# Nanobody mutants against a Bet v I/Major latex protein domain

The target was a Bet v I/Major latex protein domain-containing protein from *Ceratopteris richardii*.

Target sequence, possibly one domain of the protein: MALSMTVAIELKVPAEILWETIKTPEIVPKVMPDYVAACEFIEGDGSAGSLRLMKFGPAAAHFVTFSKERIEMVDDAAQKLAYSVIEGELLNHFKSYRVFLEVAKAEDQNGCVVNWALEYEPVDPNMPPPEISKEGAVGTFKAIEAYLLASSLQG

Starting nanobody, numbered sequentially like the target: QVQLVESGGGSVQAGGSLRLSCAASGSISSNYAMAWFRQAPGKGREGVAVIDNKKNYADAVKGRFTISQDNAKNTLYLQMNSLKPEDTAMYYCAAIPKDGLYLGFALFSKLNYWGQGTQVTVSS

Here is the predicted structure of the unmutated complex.
Amino acid sequence: MALSMTVAIELKVPAEILWETIKTPEIVPKVMPDYVAACEFIEGDGSAGSLRLMKFGPAAAHFVTFSKERIEMVDDAAQKLAYSVIEGELLNHFKSYRVFLEVAKAEDQNGCVVNWALEYEPVDPNMPPPEISKEGAVGTFKAIEAYLLASSLQG
Amino acid sequence: QVQLVESGGGSVQAGGSLRLSCAASGSISSNYAMAWFRQAPGKGREGVAVIDNKKNYADAVKGRFTISQDNAKNTLYLQMNSLKPEDTAMYYCAAIPKDGLYLGFALFSKLNYWGQGTQVTVSS
């Protein structure tokens, strides 16, 4: 049976700007190059069925090298996307690993909330919850926020 | 609760050797792996070696560095041979939850334990 965890990430950038930014995977190595050296679609254009390759950077301790991720759903109107990891060292520890994202407007409408969810099945049933997955998500979106805020000040 | 204290750093000529030690105070869960990281000036912290069920090394140090652990003394070691000027860095001992190593986000985890670091300087 799959397990789950979620986090809501409050950001100070408009939802539509964040959504368009995160649909382009190359943003990730731009904002966190120590952790992700490259992230790009190797099949498809980012729509459902596309395959993206993430290559990890030196902060990953060179003990994990890559992840291949299948885009399962992209709903531009709802600003929702889902993907699953289908190849990589992560699958030595997970039978399944699926991420869901929603970018929603914040109450003040000048910001957004990223609703991140993970559905997973561990290989070892005694594995503690993978809190690092949640921390990685928070860190990634905060780095993207900082990038977007710095870019608007230059404008 | 757990403290990690590194020692054994110093200055050495290229081609030389150093042995780093990391003493742990307290019990470290079996869900943790022990590792060495390093950070050169102006660069991000990077993994050097990890010991779990197996030993893994960054490509840059394979064949030159050896990680080992003495569980009776609660001590982690890094034997560094054939040192090069590019090995110059602050070296950190770490205890990292095993899933952090595999998810590629080891450095984000607040569950990590880090030592204060020990400086290694290799002159040409």

All structures were models, and whether a swap strengthened, weakened or maintained binding was computed rather than measured.

## F105Y

The F105Y swap in CDR3 left predicted affinity essentially unchanged. Phe105 had rested against the target's Tyr35 and Gly136, whereas tyrosine kept only Gly136, and the binder's Ser109 gained a hydrogen bond to target Glu135. The added hydroxyl seemed tolerated but brought no net benefit, so the starting nanobody remained the working design.

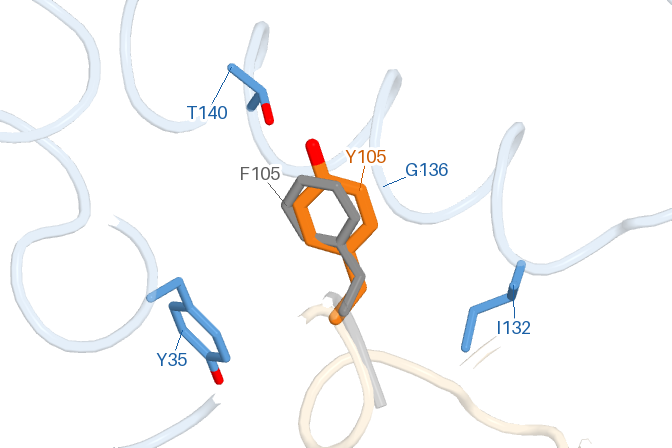
F105Y near target Tyr35 and Gly136, with the old side chain gray, the new one orange and target residues blue. Only one of the repeated predictions is pictured each time, with dashes for its possible hydrogen bonds; the text goes by what most predictions agree on, which may be fewer bonds.

## D99L

With D99L in CDR3, the mutant ranked about level and was not kept. Asp99 had touched the target's Ile132, while leucine lay against His93, Met127 and Pro130. Binder Ser109 again formed a hydrogen bond to target Glu135. A hydrophobic side chain looked compatible with methionine and proline, but the new packing gave no advantage.

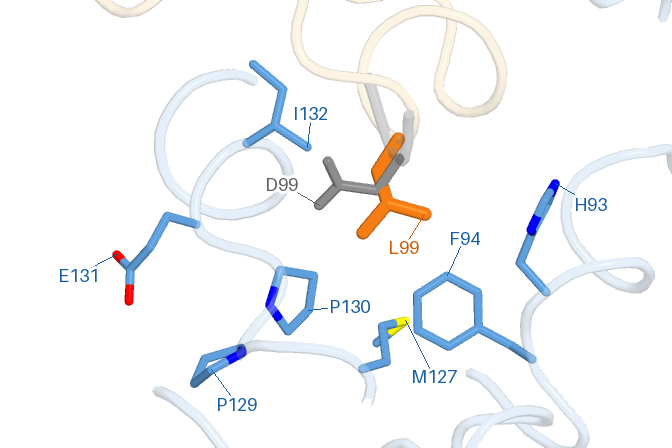
D99L with target His93, Met127, Pro130 and Ile132.

## G100S

The CDR3 mutant G100S was predicted to bind about as well as the working design. Gly100 had only grazed the target's Ile132, and serine made fuller contact. A small polar group probably had little to offer this hydrocarbon side chain, and glycine stayed.

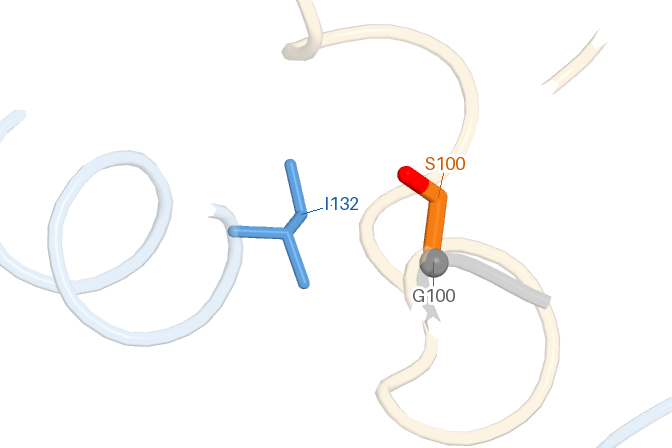
G100S beside target Ile132.

## G104A

G104A, in CDR3, improved the modelled interface and became the working design. Gly104 had made only glancing contact with the target's Tyr35, Phe56, Ala60 and Val64. Alanine set its methyl against Phe56, plausibly filling a small hydrophobic gap while stiffening the loop.

Elsewhere, the binder's Glu46 and Asp52 gained hydrogen bonds to target His62 and His93, respectively. Binder Leu103 lost target Tyr97, Phe108 lost Gly139, and the Lys110 backbone lost its bond to Glu135, so the effect may not have been purely local.

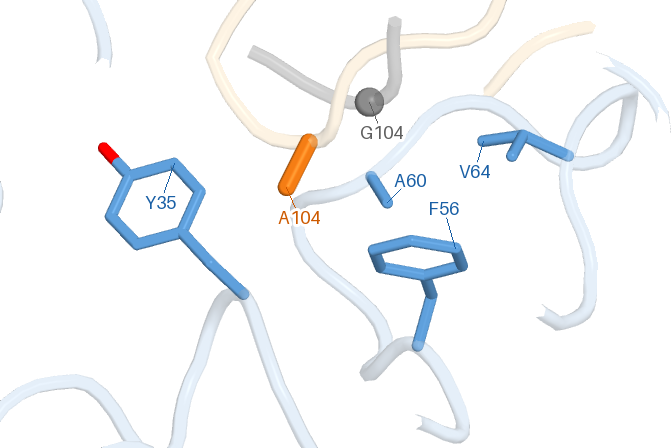
G104A among target Tyr35, Phe56, Ala60 and Val64.

## N31K and G100F

Pairing N31K in CDR1 with G100F in CDR3 decreased predicted affinity sharply, and both were dropped. Asn31 had leaned on the target's Pro128, and Gly100 had skimmed Ile132. The mutant could not be placed reliably, leaving no new contacts to interpret. A phenyl ring might have crowded a spot that accepted serine, but the lysine could equally have been responsible.

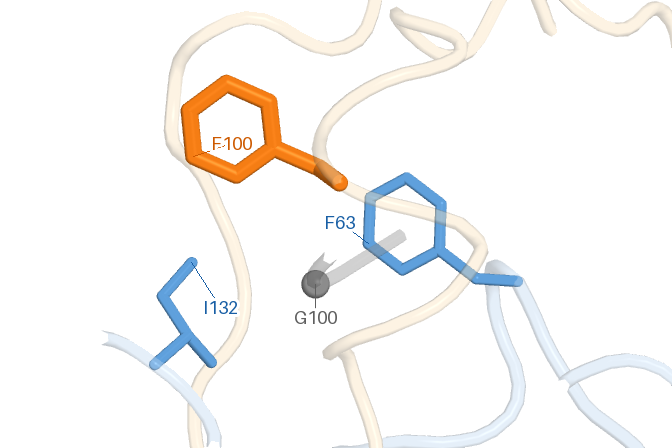
G100F with target Phe63 and Ile132.

## N53L

Predicted affinity increased with N53L in CDR2, and this swap joined G104A in the working design. Asn53 had scarcely reached the target's His93, whereas leucine packed against both Asn92 and His93. Although these helix residues are polar, their flat amide and ring faces can support nonpolar packing, which may explain the gain.

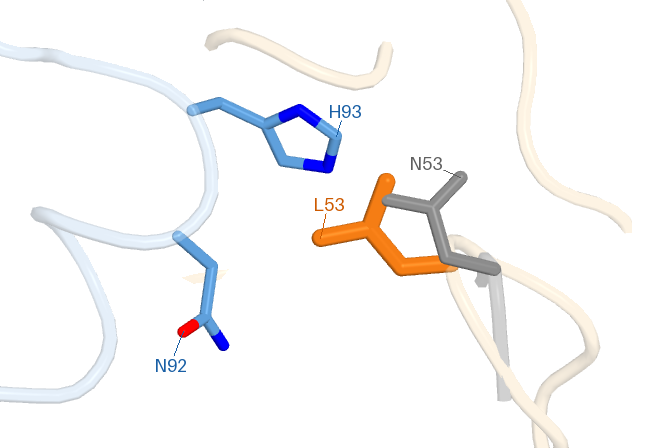
N53L against target Asn92 and His93.

## Y102S

The CDR3 swap Y102S ranked far worse and was discarded. In the working design, Tyr102 spanned the target's Phe63, Val64, Glu89, Leu90, Asn92 and His93. Serine held no stable contact, and binder Asp52 and Phe105 also lost their packing on target His93 and Thr140, respectively. The large ring appeared to be an anchor bridging a target loop and helix, a job that a hydroxyl on a short side chain could not do.

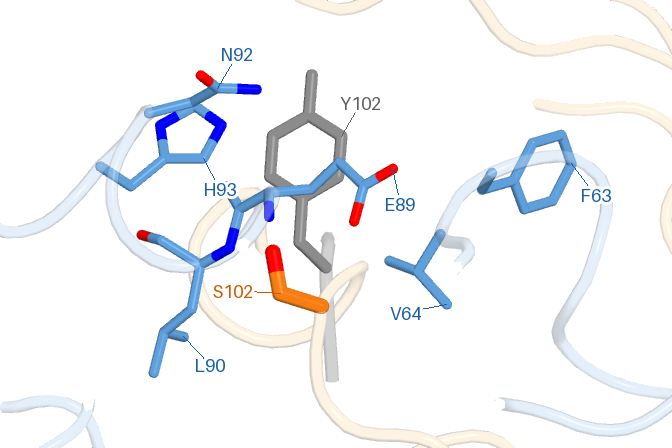
Y102S with target Phe63, Val64, Glu89, Leu90, Asn92 and His93.

## L101F

The modelled interface deteriorated greatly with L101F in CDR3, so leucine was retained. Leu101 had brushed the target's His62 and Phe63, and phenylalanine packed more fully on Phe63. Binder Ala104 and Leu111 picked up target Tyr35 and Ile132, respectively, while Tyr102 lost Asn92. The rigid ring may have nudged the neighbouring anchor, though these contacts hardly accounted for so large a drop.

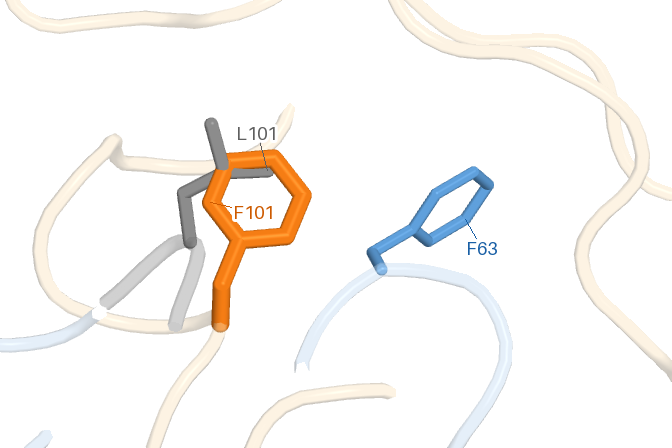
L101F next to target Phe63.

## L111V

L111V, late in CDR3, was predicted to bind worse and was set aside. Leu111 had lain against the target's Glu131, but the shorter valine met Ile132 instead. The binder's Ala104 gained target Tyr35 as Phe105 lost it. Valine offered a seemingly better hydrophobic match, yet leucine's reach may have mattered more for seating the loop.

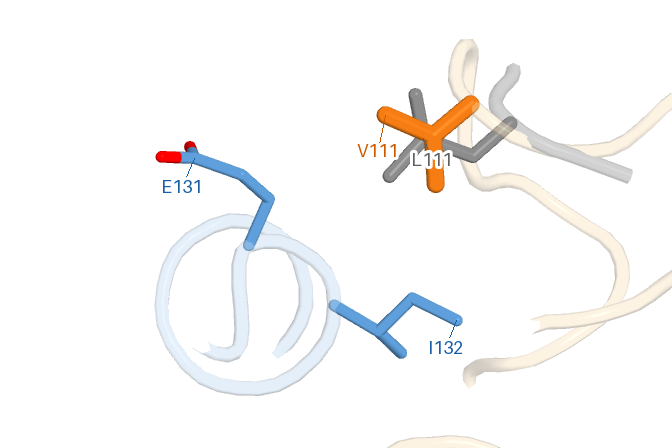
L111V near target Glu131 and Ile132.

## F105N and K110N

Together, the CDR3 swaps F105N and K110N lowered predicted affinity, and neither was kept. Phe105 had covered the target's Met32, Tyr35, Gly136, Gly139 and Thr140, of which asparagine retained only Met32 and Gly136. Lys110 had been marginally in touch with target Glu135, and Asn110 found no lasting partner.

Binder Ala106 and Leu111 gained target Ile132 and Leu107 gained Tyr35, while Asp52 lost its packing on His93 and Tyr102 lost Asn92. Losing the ring was a plausible cause, but its effect could not be separated from that of removing the lysine's charge.

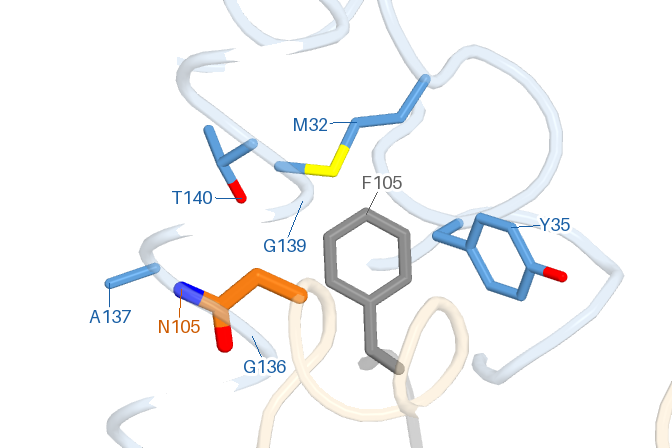
F105N with target Met32, Tyr35, Gly136, Gly139 and Thr140.

## V50A

The CDR2 mutant V50A ranked much worse, and valine stayed. Both side chains touched the target's Phe63, but binder Asp52 and Leu53 lost their packing on target His93, and Tyr102 lost Asn92. New contacts from binder Leu101, Ala104 and Leu107 to target Phe63, Tyr35 and Ala59, respectively, did not compensate. Valine's bulk probably helped position the binder against the Asn92–His93 patch.

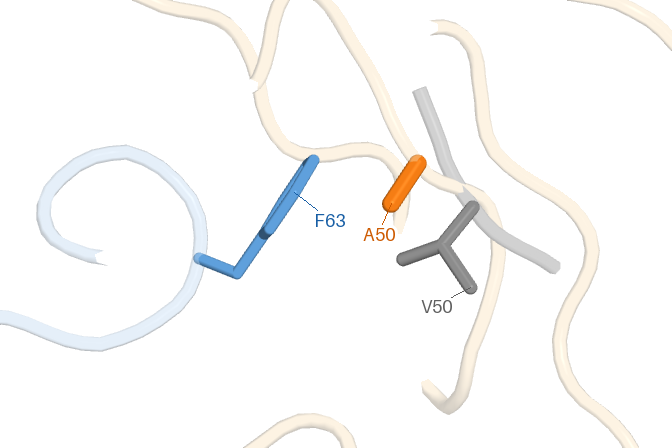
V50A beside target Phe63.

## N31L and D99S

Combining N31L in CDR1 with D99S in CDR3 increased predicted affinity, and both entered the working design. Asn31 had touched only the target's Pro128, while leucine extended along Asp124, Asn126, Met127 and Pro128. Asp99 had by now been sitting against target Phe94, Met127 and Pro130. Serine gave up Phe94, kept the others and hydrogen-bonded to the Pro128 backbone.

Binder Phe105 traded target Thr140 for Ile132, Pro97 lost Ile132, and Ser109 lost a hydrogen bond to Glu135. Broader nonpolar packing and a small neutral hydrogen-bond donor both seemed suited to this proline-rich loop, but neither swap could be credited alone.

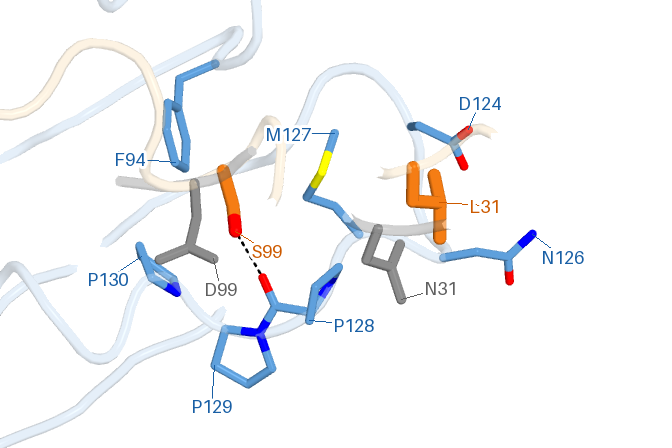
N31L and D99S along target Asp124, Asn126, Met127, Pro128 and Pro130.

## A104F

With A104F in CDR3, the modelled interface deteriorated, so alanine was kept. Ala104 had contacted just the target's Phe56, whereas phenylalanine also reached Met32, Tyr35 and Val36. However, binder Ser99 lost its hydrogen bond to the target's Pro128 backbone. The site seemed to have room for a methyl, while a ring may have fitted only by shifting the loop.

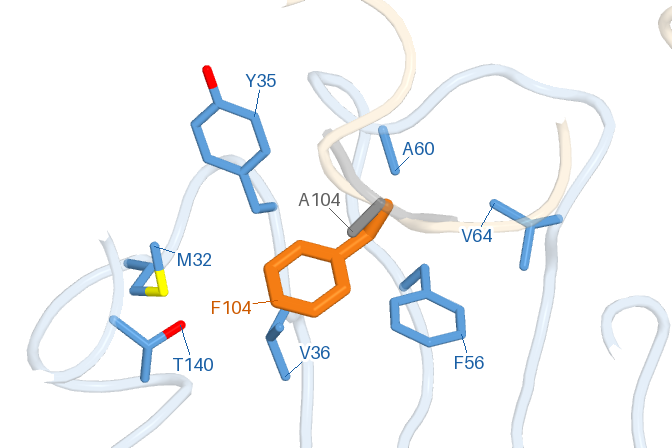
A104F among target Met32, Tyr35, Val36 and Phe56.

## S99R

S99R in CDR3 was predicted to bind far worse and was not adopted. Ser99 had nestled against the target's Met127 and Pro130 while bonding to the Pro128 backbone. The arginine mutant gave no trustworthy binding pose. Since aspartate and leucine had also been accommodated here, arginine's length or positive charge was the likely problem.

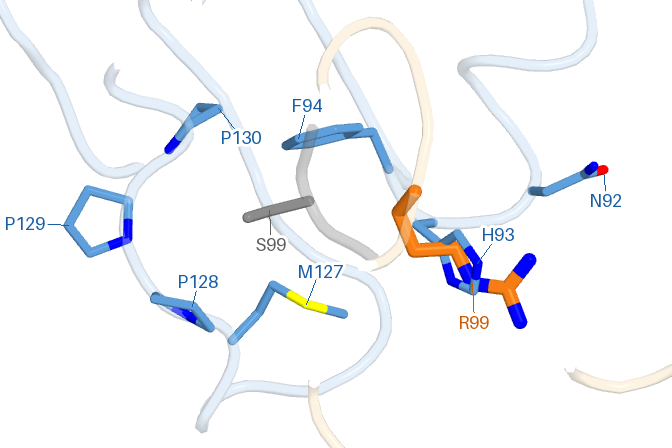
S99R laid onto the earlier design's pose, near target Met127, Pro128 and Pro130.

## F105R

Predicted affinity decreased with F105R in CDR3, leaving the working design unchanged. Phe105 had packed against the target's Met32, Tyr35, Ile132 and Gly136. Arginine kept all but Ile132, and binder Ser99 lost its bond to the target's Pro128 backbone. Taken with the tolerated tyrosine and the setback in the asparagine-containing mutant, this suggested that the largely nonpolar patch preferred an aromatic ring.

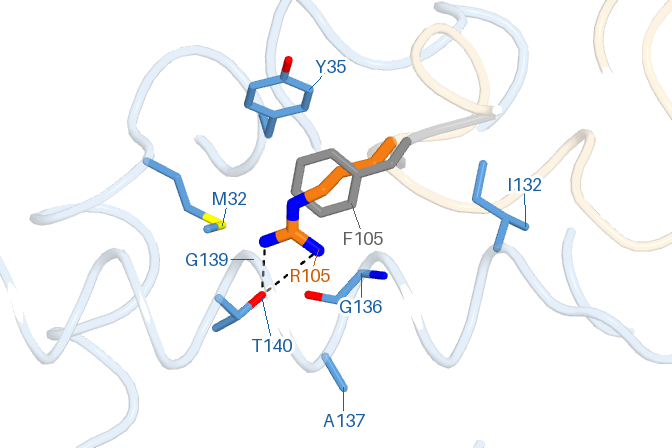
F105R with target Met32, Tyr35, Ile132 and Gly136.

## L53T and A104L

The mutant carrying L53T in CDR2 and A104L in CDR3 ranked worse and was dropped. Thr53 no longer held the target's Asn92 and His93 as leucine had. Leu104 added target Tyr35 and Val36 to alanine's Phe56 contact, and binder Leu103 regained target Tyr97. Either lost packing at position 53 or excess bulk at 104 would have fitted the earlier mutants, and their effects were not separated.

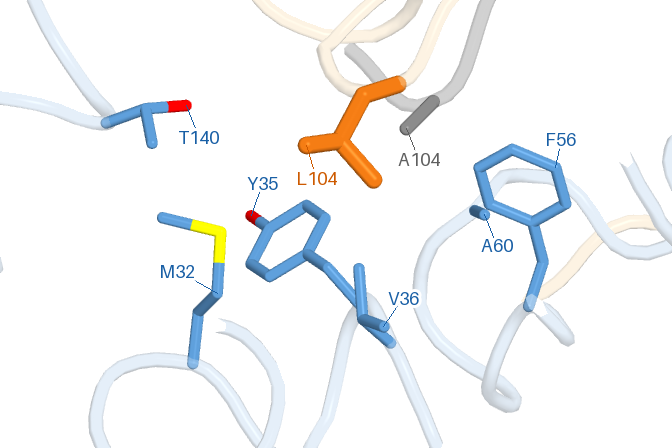
A104L with target Tyr35, Val36 and Phe56.

## What the target wants from a binder

The best design carried N31L, N53L, D99S and G104A. It ranked far better than the start, and its interface was modelled with confidence.

Final nanobody: QVQLVESGGGSVQAGGSLRLSCAASGSISSLYAMAWFRQAPGKGREGVAVIDLKKNYADAVKGRFTISQDNAKNTLYLQMNSLKPEDTAMYYCAAIPKSGLYLAFALFSKLNYWGQGTQVTVSS

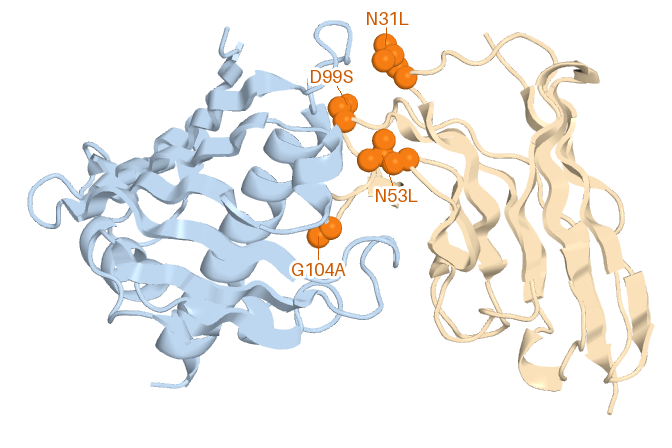
The final complex, with the target pale blue, the binder pale orange and side chains that differ from the start as orange spheres.

The predictions favored an interface carried by CDR3 aromatics: Tyr102 bridging the target's Phe63–Val64 loop and Glu89–His93 helix, and a ring at 105 over Met32, Tyr35, Ile132 and Gly136. In CDR2, they favored Val50 against target Phe63 and leucine at 53 against Asn92 and His93, alongside the hydrogen bond from binder Asp52 to His93.

At binder position 104, the preference was for a methyl facing target Phe56. Along the target's Asp124–Pro130 loop, Leu31 and the small hydrogen-bonding Ser99 were favored as a pair. Leucine was also preferred to phenylalanine at binder position 101 and to valine at 111.

The predictions argued against shrinking binder residues 50 or 102, placing arginine at 99 or 105, and filling 104 with a bulky side chain. Extra contacts alone were a poor guide, since several mutants touched more of the target at the swapped position and still ranked worse.